Designing a minibinder against a Bacillaceae acylphosphatase

The target was an acylphosphatase from Bacillaceae, a small enzyme that hydrolyzes acyl phosphates.

Target sequence: MRIHGIIHGRVQGVGFRFSAKQYAVKHNLCGWVKNKLDGTVEIEVEGKKSEMDSFLSELKRGFHPAIKVTDMILTPLDKEVGYQEFHIKH

Starting binder, a helical protein of 68 residues: MPMTLEEVARALRRNGSYSEAWDGLEDLAEDNPEAEEILMRMSMAPSEEEIERVFERFVEAAERRLRQ

Backbone model:
């Protein structure tokens, strides 16, 4: 499955992108994460549903204390792209 | 262009912007193993106070290298 997300909160300048990558790799998920100019983080994640559910649970909790997620706008997508790794985009 | 690891450390020392340091290290992580290790330590820290201590050690180490 593939999910697109816009993440709101204290999510830039707090290590969110790195933590998202580390947790995605841990769950065998691929995709990317990017800081947006409006202060949100955009993410796309692709993989097995069970791993995705675990990853999204950890993301919602913020990964570590400096991160605070206040809202998540998640859109399930039917087609996979076939991402081969997880990247931090600039 | 991403900042170098030393430029990130200098920016943190000069203006105290943890937010800028986080972003700079994240930009470096895929190509710089030292940046990745620093980020790993910060991501495992149990509190913001411990994250700040990791930053302090990073700045001190970078400053030592620049004096050599």

The site on the target centered on a loop, Gln12 to Gly15, and the following helix, which carried Phe16, Arg17, Phe18, Lys21 and Gln22. Around them lay strand residues Asn35, His87 and Ile88 and loop residues His64, Ala66 and His90.

Each variant was made from the best design so far, called the parent sequence, and compared with it. All structures and effects on binding were computed, and none was tested by experiment.

1. Binder Glu26 was changed to Met and Ile51 to His. Glu26 had hydrogen-bonded to the backbone of target Phe16, Arg17 and Phe18 and formed a salt bridge with Arg17, while Ile51 had only grazed target His64 and Ala66. The variant ranked far worse and could not be placed reliably on the target. The first turn of a helix exposes backbone NH groups that suit a carboxylate, so losing Glu26 was a likely cause, though His51 may have contributed.

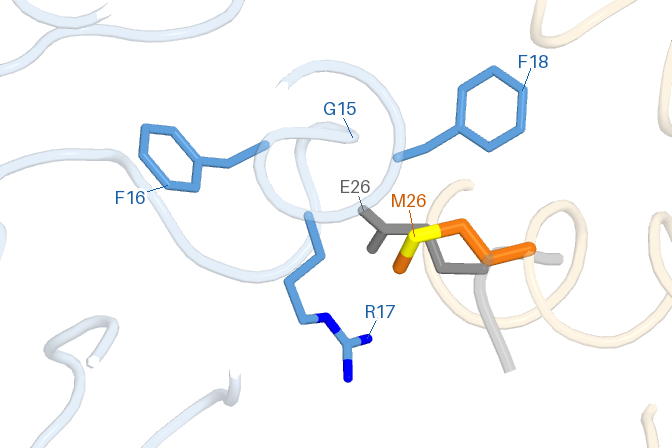
Glu26 to Met beside target Gly15 through Phe18, with the old side chain gray, the new one orange and target residues blue. Throughout, dashed lines are the polar contacts of just the one model drawn; the text goes by what most predictions agree on, which may be fewer bonds.

2. Binder Glu30 became Asp and Leu39 became Val. Glu30 had paired with target Lys21, rested on His87 and hydrogen-bonded to the Ile88 backbone; Leu39 had lain against target Phe18. The pair was predicted to be tolerated, ranking about level, and the parent sequence was kept. Asp30 lost the His87 contact but retained both polar interactions, and Val39 still reached Phe18, which probably explained the small difference.

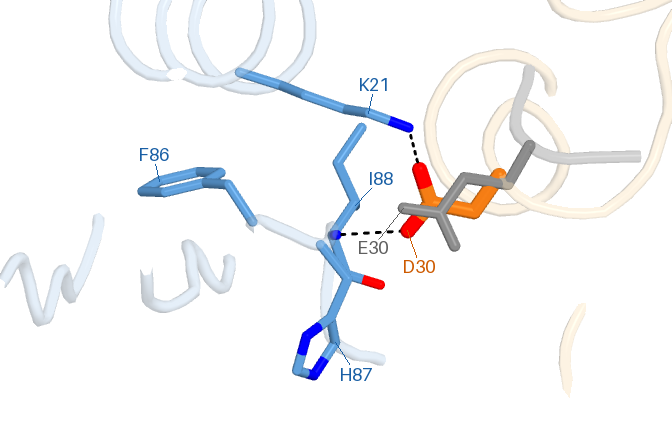
Glu30 to Asp, with target Lys21, His87 and Ile88.

3. This variant changed binder Glu26 to Asp, Glu36 to Trp and Pro46 to Leu. Glu26 had capped the target helix, Glu36 had leaned on target Phe18, and Pro46 had brushed target Pro65. The calculation strongly disfavored the combination and gave no dependable complex. Aspartate keeps the charge but is one carbon shorter and may have fallen short of the backbone, although the bulky tryptophan was another suspect.

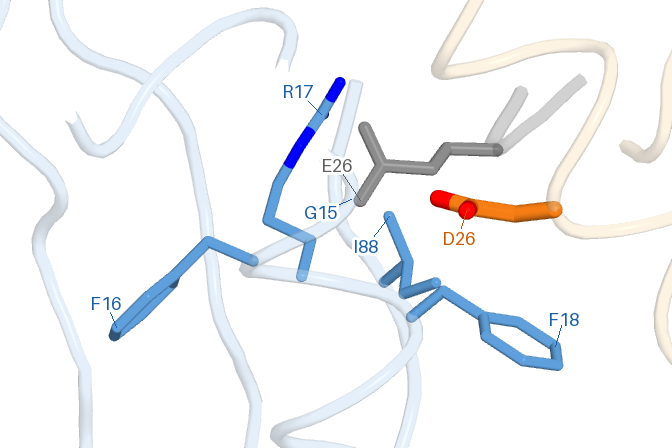
Glu26 to Asp, with target Gly15 through Phe18 and Ile88.

4. Four binder changes came together: Glu36 to Tyr, Leu39 to Phe, Ala45 to Met and Glu48 to Phe. The first two residues had contacted target Phe18, Ala45 had skimmed target Pro65, and Glu48 had formed a salt bridge with target Arg10. The set was predicted to diminish binding greatly, and its placement was uncertain. Two new aromatic rings may have crowded Phe18.

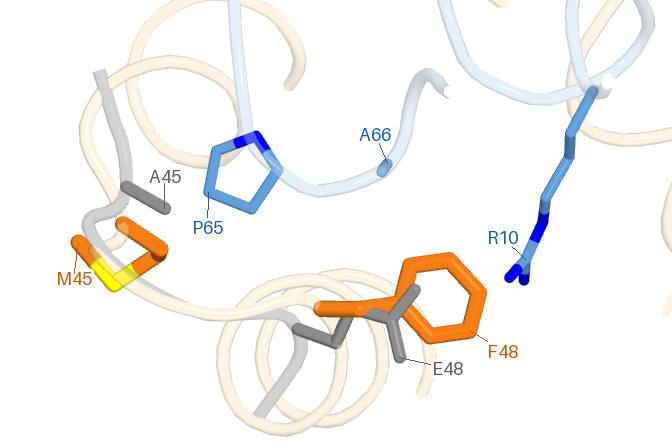
Glu48 to Phe and Ala45 to Met, with target Arg10, Pro65 and Ala66.

5. Binder Asp23 was changed to Arg, Asp27 to Ser and Glu36 to Arg. Both aspartates had formed salt bridges with target Arg17, and Glu36 had touched target Phe18. This was predicted to be severely damaging, with no trustworthy bound arrangement. Removing two acids and adding a positive charge near Arg17 plausibly replaced attraction with repulsion.

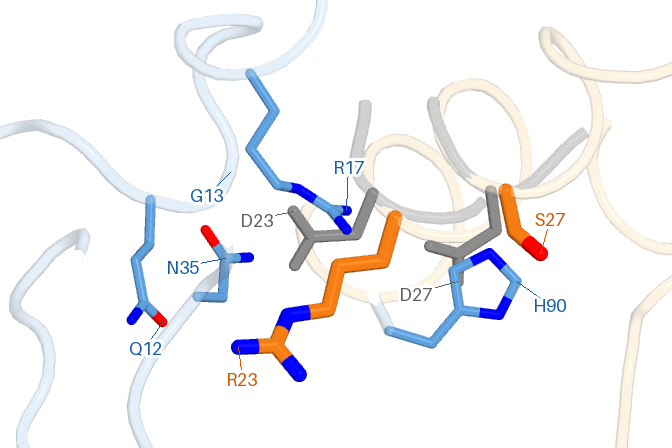
Asp23 to Arg and Asp27 to Ser, overlaid on the parent's pose, with target Gly13, Arg17, Asn35 and His90.

6. Binder Asp23 became Ile and Leu39 became Glu. Asp23 had engaged target Arg17 and the Gly13 backbone, and Leu39 had sat against target Phe18. The variant ranked much worse, and its contacts could not be assigned. Either mismatch could have been responsible: isoleucine's side chain cannot hydrogen-bond, and glutamate put a charge into a hydrophobic contact.

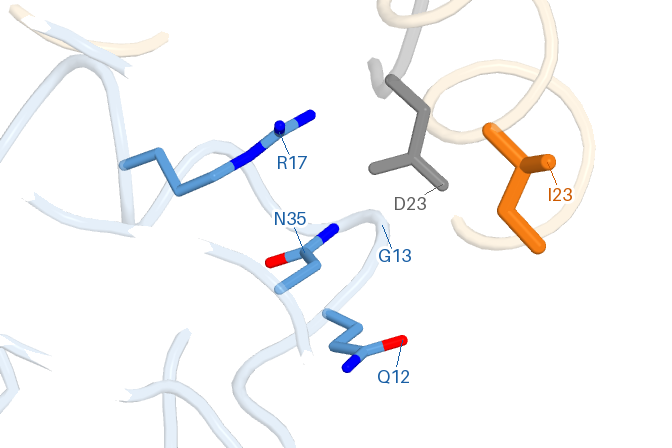
Asp23 to Ile, with target Gln12, Gly13, Arg17 and Asn35.

7. Binder Glu30 to Asp was combined with Ser43 to Ala. Glu30 had contacted target Lys21, His87 and Ile88, while Ser43 had only marginally reached target Phe18, Ser19 and His64. The pair was strongly favored by the calculation and became the parent sequence. Asp30 kept the salt bridge and backbone hydrogen bond, and Ala43 settled against Phe18. Since Asp30 had brought no gain alongside Val39 in variant 2, removing a hydroxyl beside the aromatic ring seemed the likelier benefit, although Ala43 was never tested alone.

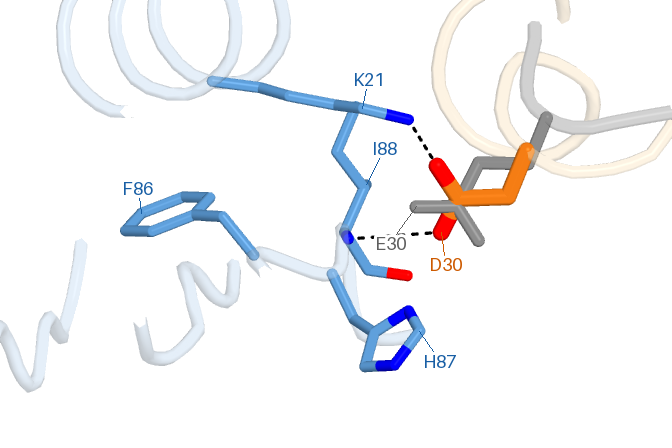
Glu30 to Asp, with target Lys21, Phe86, His87 and Ile88.

8. The binder changes were Tyr18 to Leu, Asp30 to Ser, Glu36 to Asp and Glu48 to Tyr. Tyr18 had grazed target Gly13, Asp30 had held target Lys21 and Ile88, and Glu36 had met target Phe18; Glu48 no longer had a lasting contact. The variant ranked far worse and yielded no reliable complex. Serine could not preserve the salt bridge to Lys21, one possible cause among several.

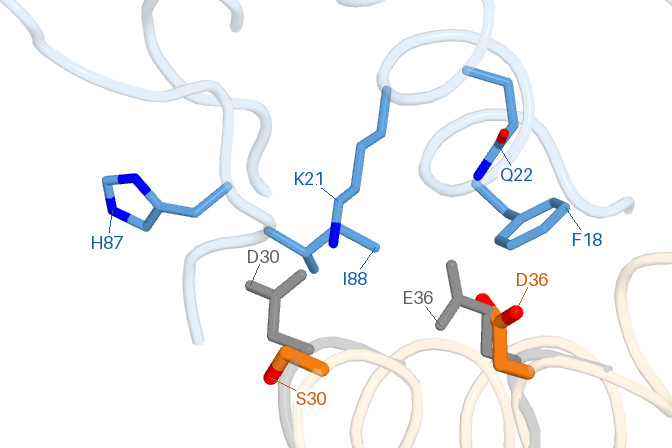
Asp30 to Ser and Glu36 to Asp, with target Phe18, Lys21 and Ile88.

9. Binder Arg13, which had no regular partner on the target, was changed to Glu, and Asp23 to Asn. In this parent, Asp23 had hydrogen-bonded to target Gly13, Arg17 and Asn35, besides pairing with the charge of Arg17. The changes were predicted to diminish binding. Asn23 kept the hydrogen bonds but lost the salt bridge. That loss could not be separated from the charge reversal at binder position 13, which might have acted indirectly.

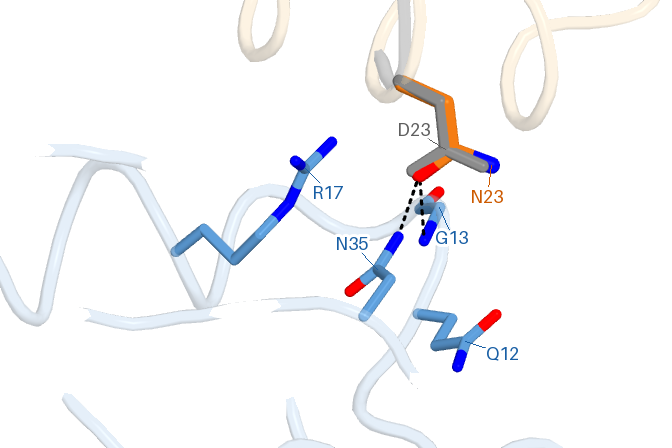
Asp23 to Asn, with target Gln12, Gly13, Arg17 and Asn35.

10. This variant changed binder Leu12 to Ala, Ser19 to Ala, Trp22 to Phe and Glu60 to Ala. Trp22 had covered target Gly13, Val14 and Gly15, Ser19 had brushed Gly13, and the others had made no consistent contact. The calculation heavily disfavored it. Yet Phe22 covered the same residues, Ala19 met Gly13, and binder Tyr18 and Asp27 gained hydrogen bonds to target Arg10 and His90, respectively. The contacts did not explain the result; a smaller ring, or a fold loosened without Leu12, might have.

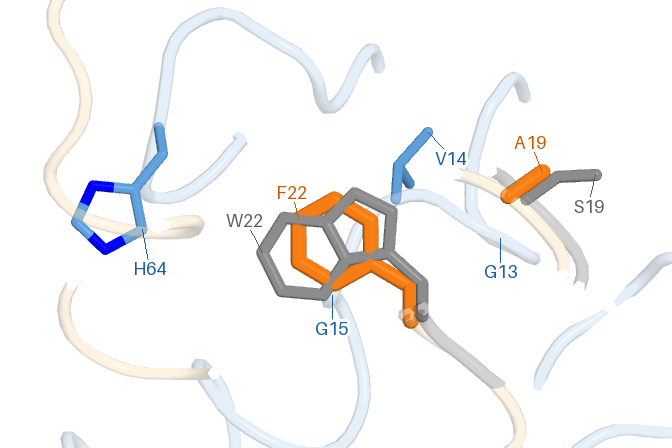
Trp22 to Phe and Ser19 to Ala, with target Gly13, Val14, Gly15 and His64.

11. Binder Glu26 was changed to Asp, Asp27 to Glu, Ala29 to Arg and Asp30 to Glu. The acids had engaged, in order, the start of the target helix, target Arg17 and His90, and target Lys21 and Ile88. Ala29 had lightly touched target Phe18 and Ile88. The set was predicted to be highly damaging, and no convincing pose emerged. All three acids kept their charge, which pointed to altered reach or to the large new arginine.

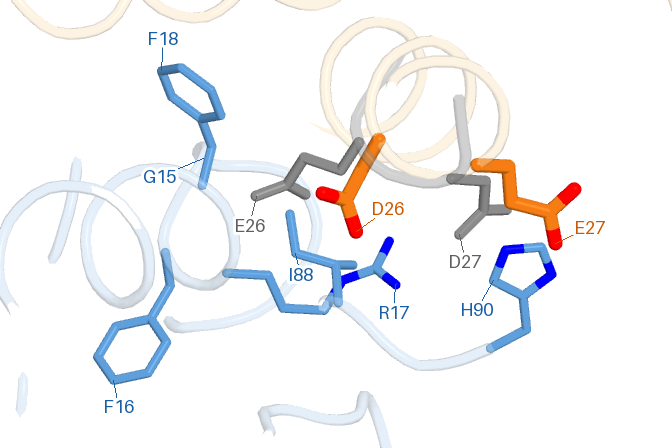
Glu26 to Asp and Asp27 to Glu, overlaid on the parent's pose, with target Gly15 through Phe18 and His90.

12. The binder changes were Ser19 to Gln, Asp27 to Gln, Ala43 to Asn and Glu48 to Asp. Ser19 had skimmed target Gly13, Asp27 had held target Arg17 and His90, Ala43 had abutted target Phe18, and Glu48 had lacked a stable partner. Ranking far worse, the variant had no well-defined position on the target. It may have suffered from a lost charge near Arg17 and a polar amide beside Phe18.

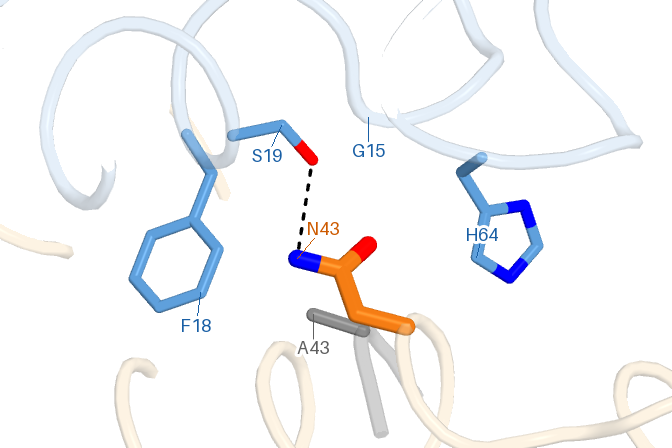
Ala43 to Asn, with target Gly15, Phe18, Ser19 and His64.

13. Binder Glu26 was changed to Pro, Asp27 to Glu, Leu39 to His and Met40 to Glu. Both acids had paired with target Arg17, while Leu39 and Met40 had bordered target Phe18, with Met40 also reaching Gln22. The changes were predicted to diminish binding sharply, leaving the interface unresolved. Proline removed the capping carboxylate and probably distorted the binder helix, while the surface facing Phe18 became more polar.

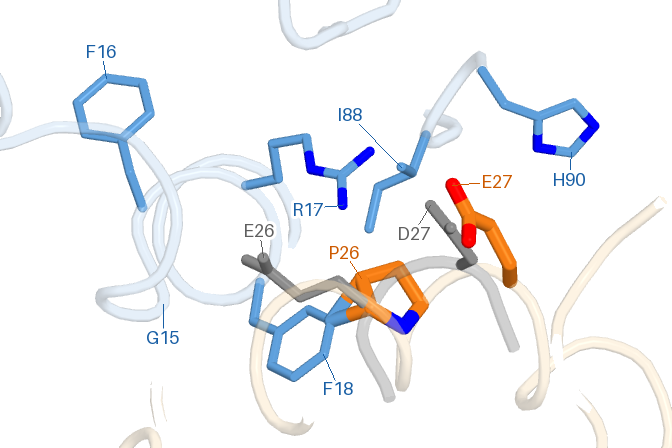
Glu26 to Pro and Asp27 to Glu, with target Gly15 through Phe18 and His90.

14. Binder Trp22 became Gln and Asp23 became Leu. Trp22 had lain across target Gly13 through Gly15, and Asp23 had bonded to target Gly13, Arg17 and Asn35. The pair was strongly disfavored by the calculation, which found no secure placement. Glycines leave backbone exposed to a broad ring and to polar partners, and losing both probably undermined recognition of the loop.

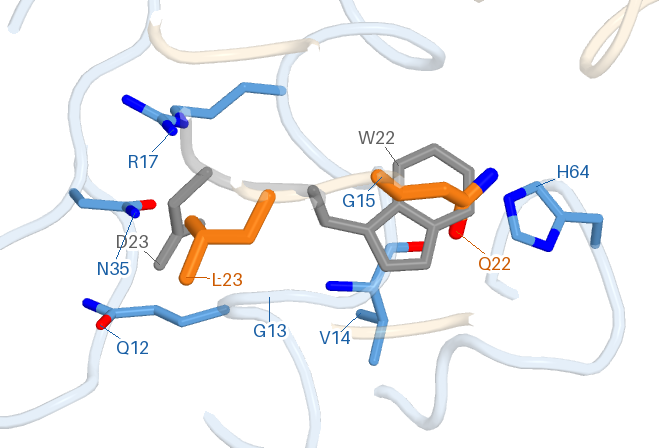
Trp22 to Gln and Asp23 to Leu, with target Gln12 through Gly15, Arg17 and Asn35.

15. This variant changed binder Asp23 to Asn, Met40 to Leu, Glu49 to Arg and Ala62 to Val. Asp23 had engaged target Gly13, Arg17 and Asn35, and Met40 had touched target Phe18 and Gln22; the other two had no persistent contact. The combination was predicted to be advantageous and became the parent sequence. Asn23 kept the hydrogen bonds, Leu40 touched only Phe18, and Arg49 and Val62 gained no partners. With variant 9, this suggested that the salt bridge at position 23 was dispensable in some backgrounds, but the source of the gain remained unclear.

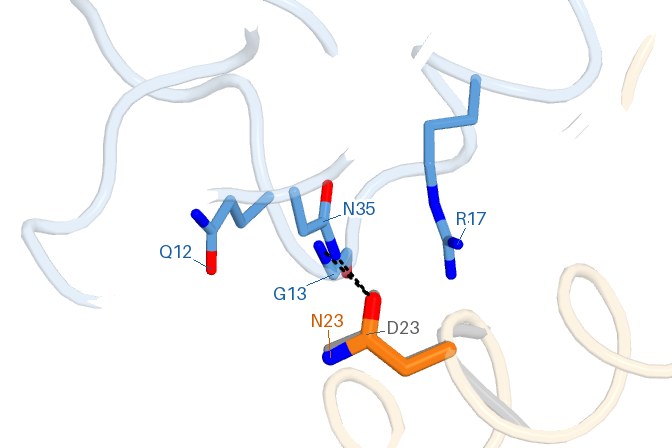
Asp23 to Asn, with target Gly13, Arg17 and Asn35.

16. Binder Met1 was changed to Gly, Arg10 to Glu and Met42 to Leu. None had been in sustained contact with the target. The changes were predicted to boost binding, and all were carried into the parent sequence. The new residues also stayed clear of the target, so contacts offered no explanation. An effect on the binder's fold or overall charge was possible.

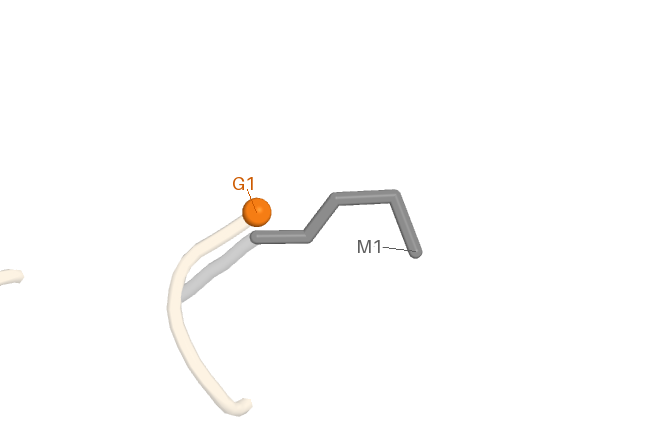
Met1 to Gly, with no target residue near enough to be drawn.

17. The binder changes were Asp27 to Glu, Ala29 to Leu and Leu40 to Phe. Asp27 had formed a salt bridge with target Arg17 and a backbone hydrogen bond with His90, and the other two had rested on target Phe18. This variant ranked much worse. Glu27 still touched His90 but lost both polar interactions, binder Asn23 lost its bonds to target Arg17 and Asn35, and binder Pro2 left His90. Leu29 and Phe40 still met Phe18, while binder Ser19 gained contact with target Gly13, and binder Trp22 with target His64 and Ala66. The larger side chains seemed to have shifted the binder at the expense of its polar network.

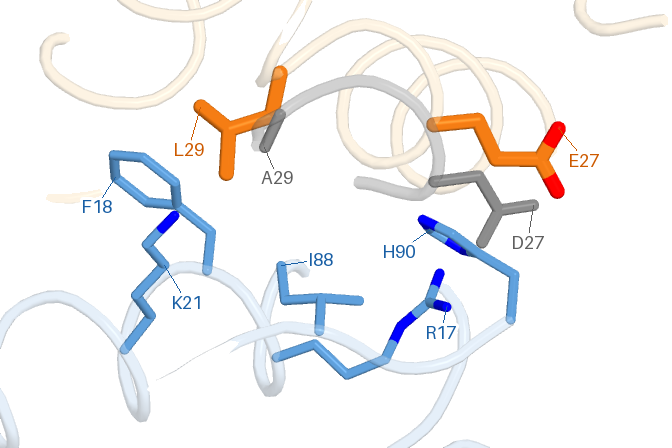
Asp27 to Glu and Ala29 to Leu, with target Arg17, Phe18 and His90.

18. Binder Glu36 was changed to Asp, Leu39 to His and Leu40 to Phe. All three had pressed against target Phe18. The set was predicted to be very damaging. His39 kept that contact, but Asp36 and Phe40 scarcely reached the ring. Binder Glu26 also lost its packing against Phe18, and binder Asp30 its hydrogen bond to target Ile88. A poorer fit around Phe18 had apparently loosened neighboring contacts.

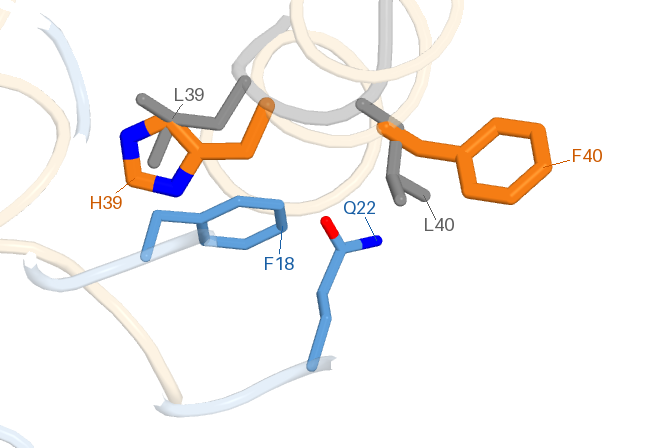
Leu40 to Phe and Leu39 to His, with target Phe18 and Gln22.

The best design was variant 16, which ranked far better than the start and had a confidently modeled interface. It carried Asp30 and Ala43 from variant 7; Asn23, Leu40, Arg49 and Val62 from variant 15; and its own Gly1, Glu10 and Leu42.

Final sequence: GPMTLEEVAEALRRNGSYSEAWNGLEDLADDNPEAEEILLRLAMAPSEREIERVFERFVEAVERRLRQ

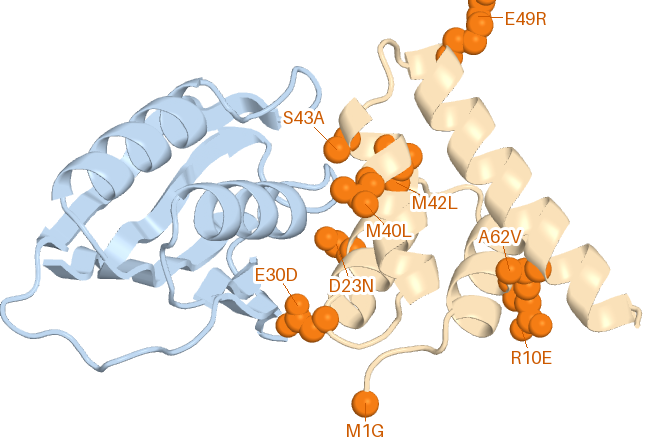
The final complex, with the target pale blue, the binder pale orange and side chains that differ from the start as orange spheres.

The predictions favored a binder that met the target's loop and helix start with closely fitted side chains. Binder Trp22 laid a broad ring over target Gly13 through Gly15, and binder position 23 supplied hydrogen bonds through Asn or Asp. Binder Glu26 capped the target helix and joined Asp27 in pairing with target Arg17, while an acid at binder position 30 held target Lys21 and the Ile88 backbone. Around target Phe18, the preferred binder surface was largely aliphatic, with small alanines at 29 and 43, leucines at 39 and 40, and Glu36 alongside.

The predictions went against variants that replaced binder Trp22, Glu26, Asp27 or Glu36, put a hydrophobic or positive residue at 23, or brought aromatic or new polar side chains against target Phe18. Even exchanges between Asp and Glu were accepted only at position 30. Because every variant combined several changes, these preferences were inferred from the overall pattern rather than established one position at a time.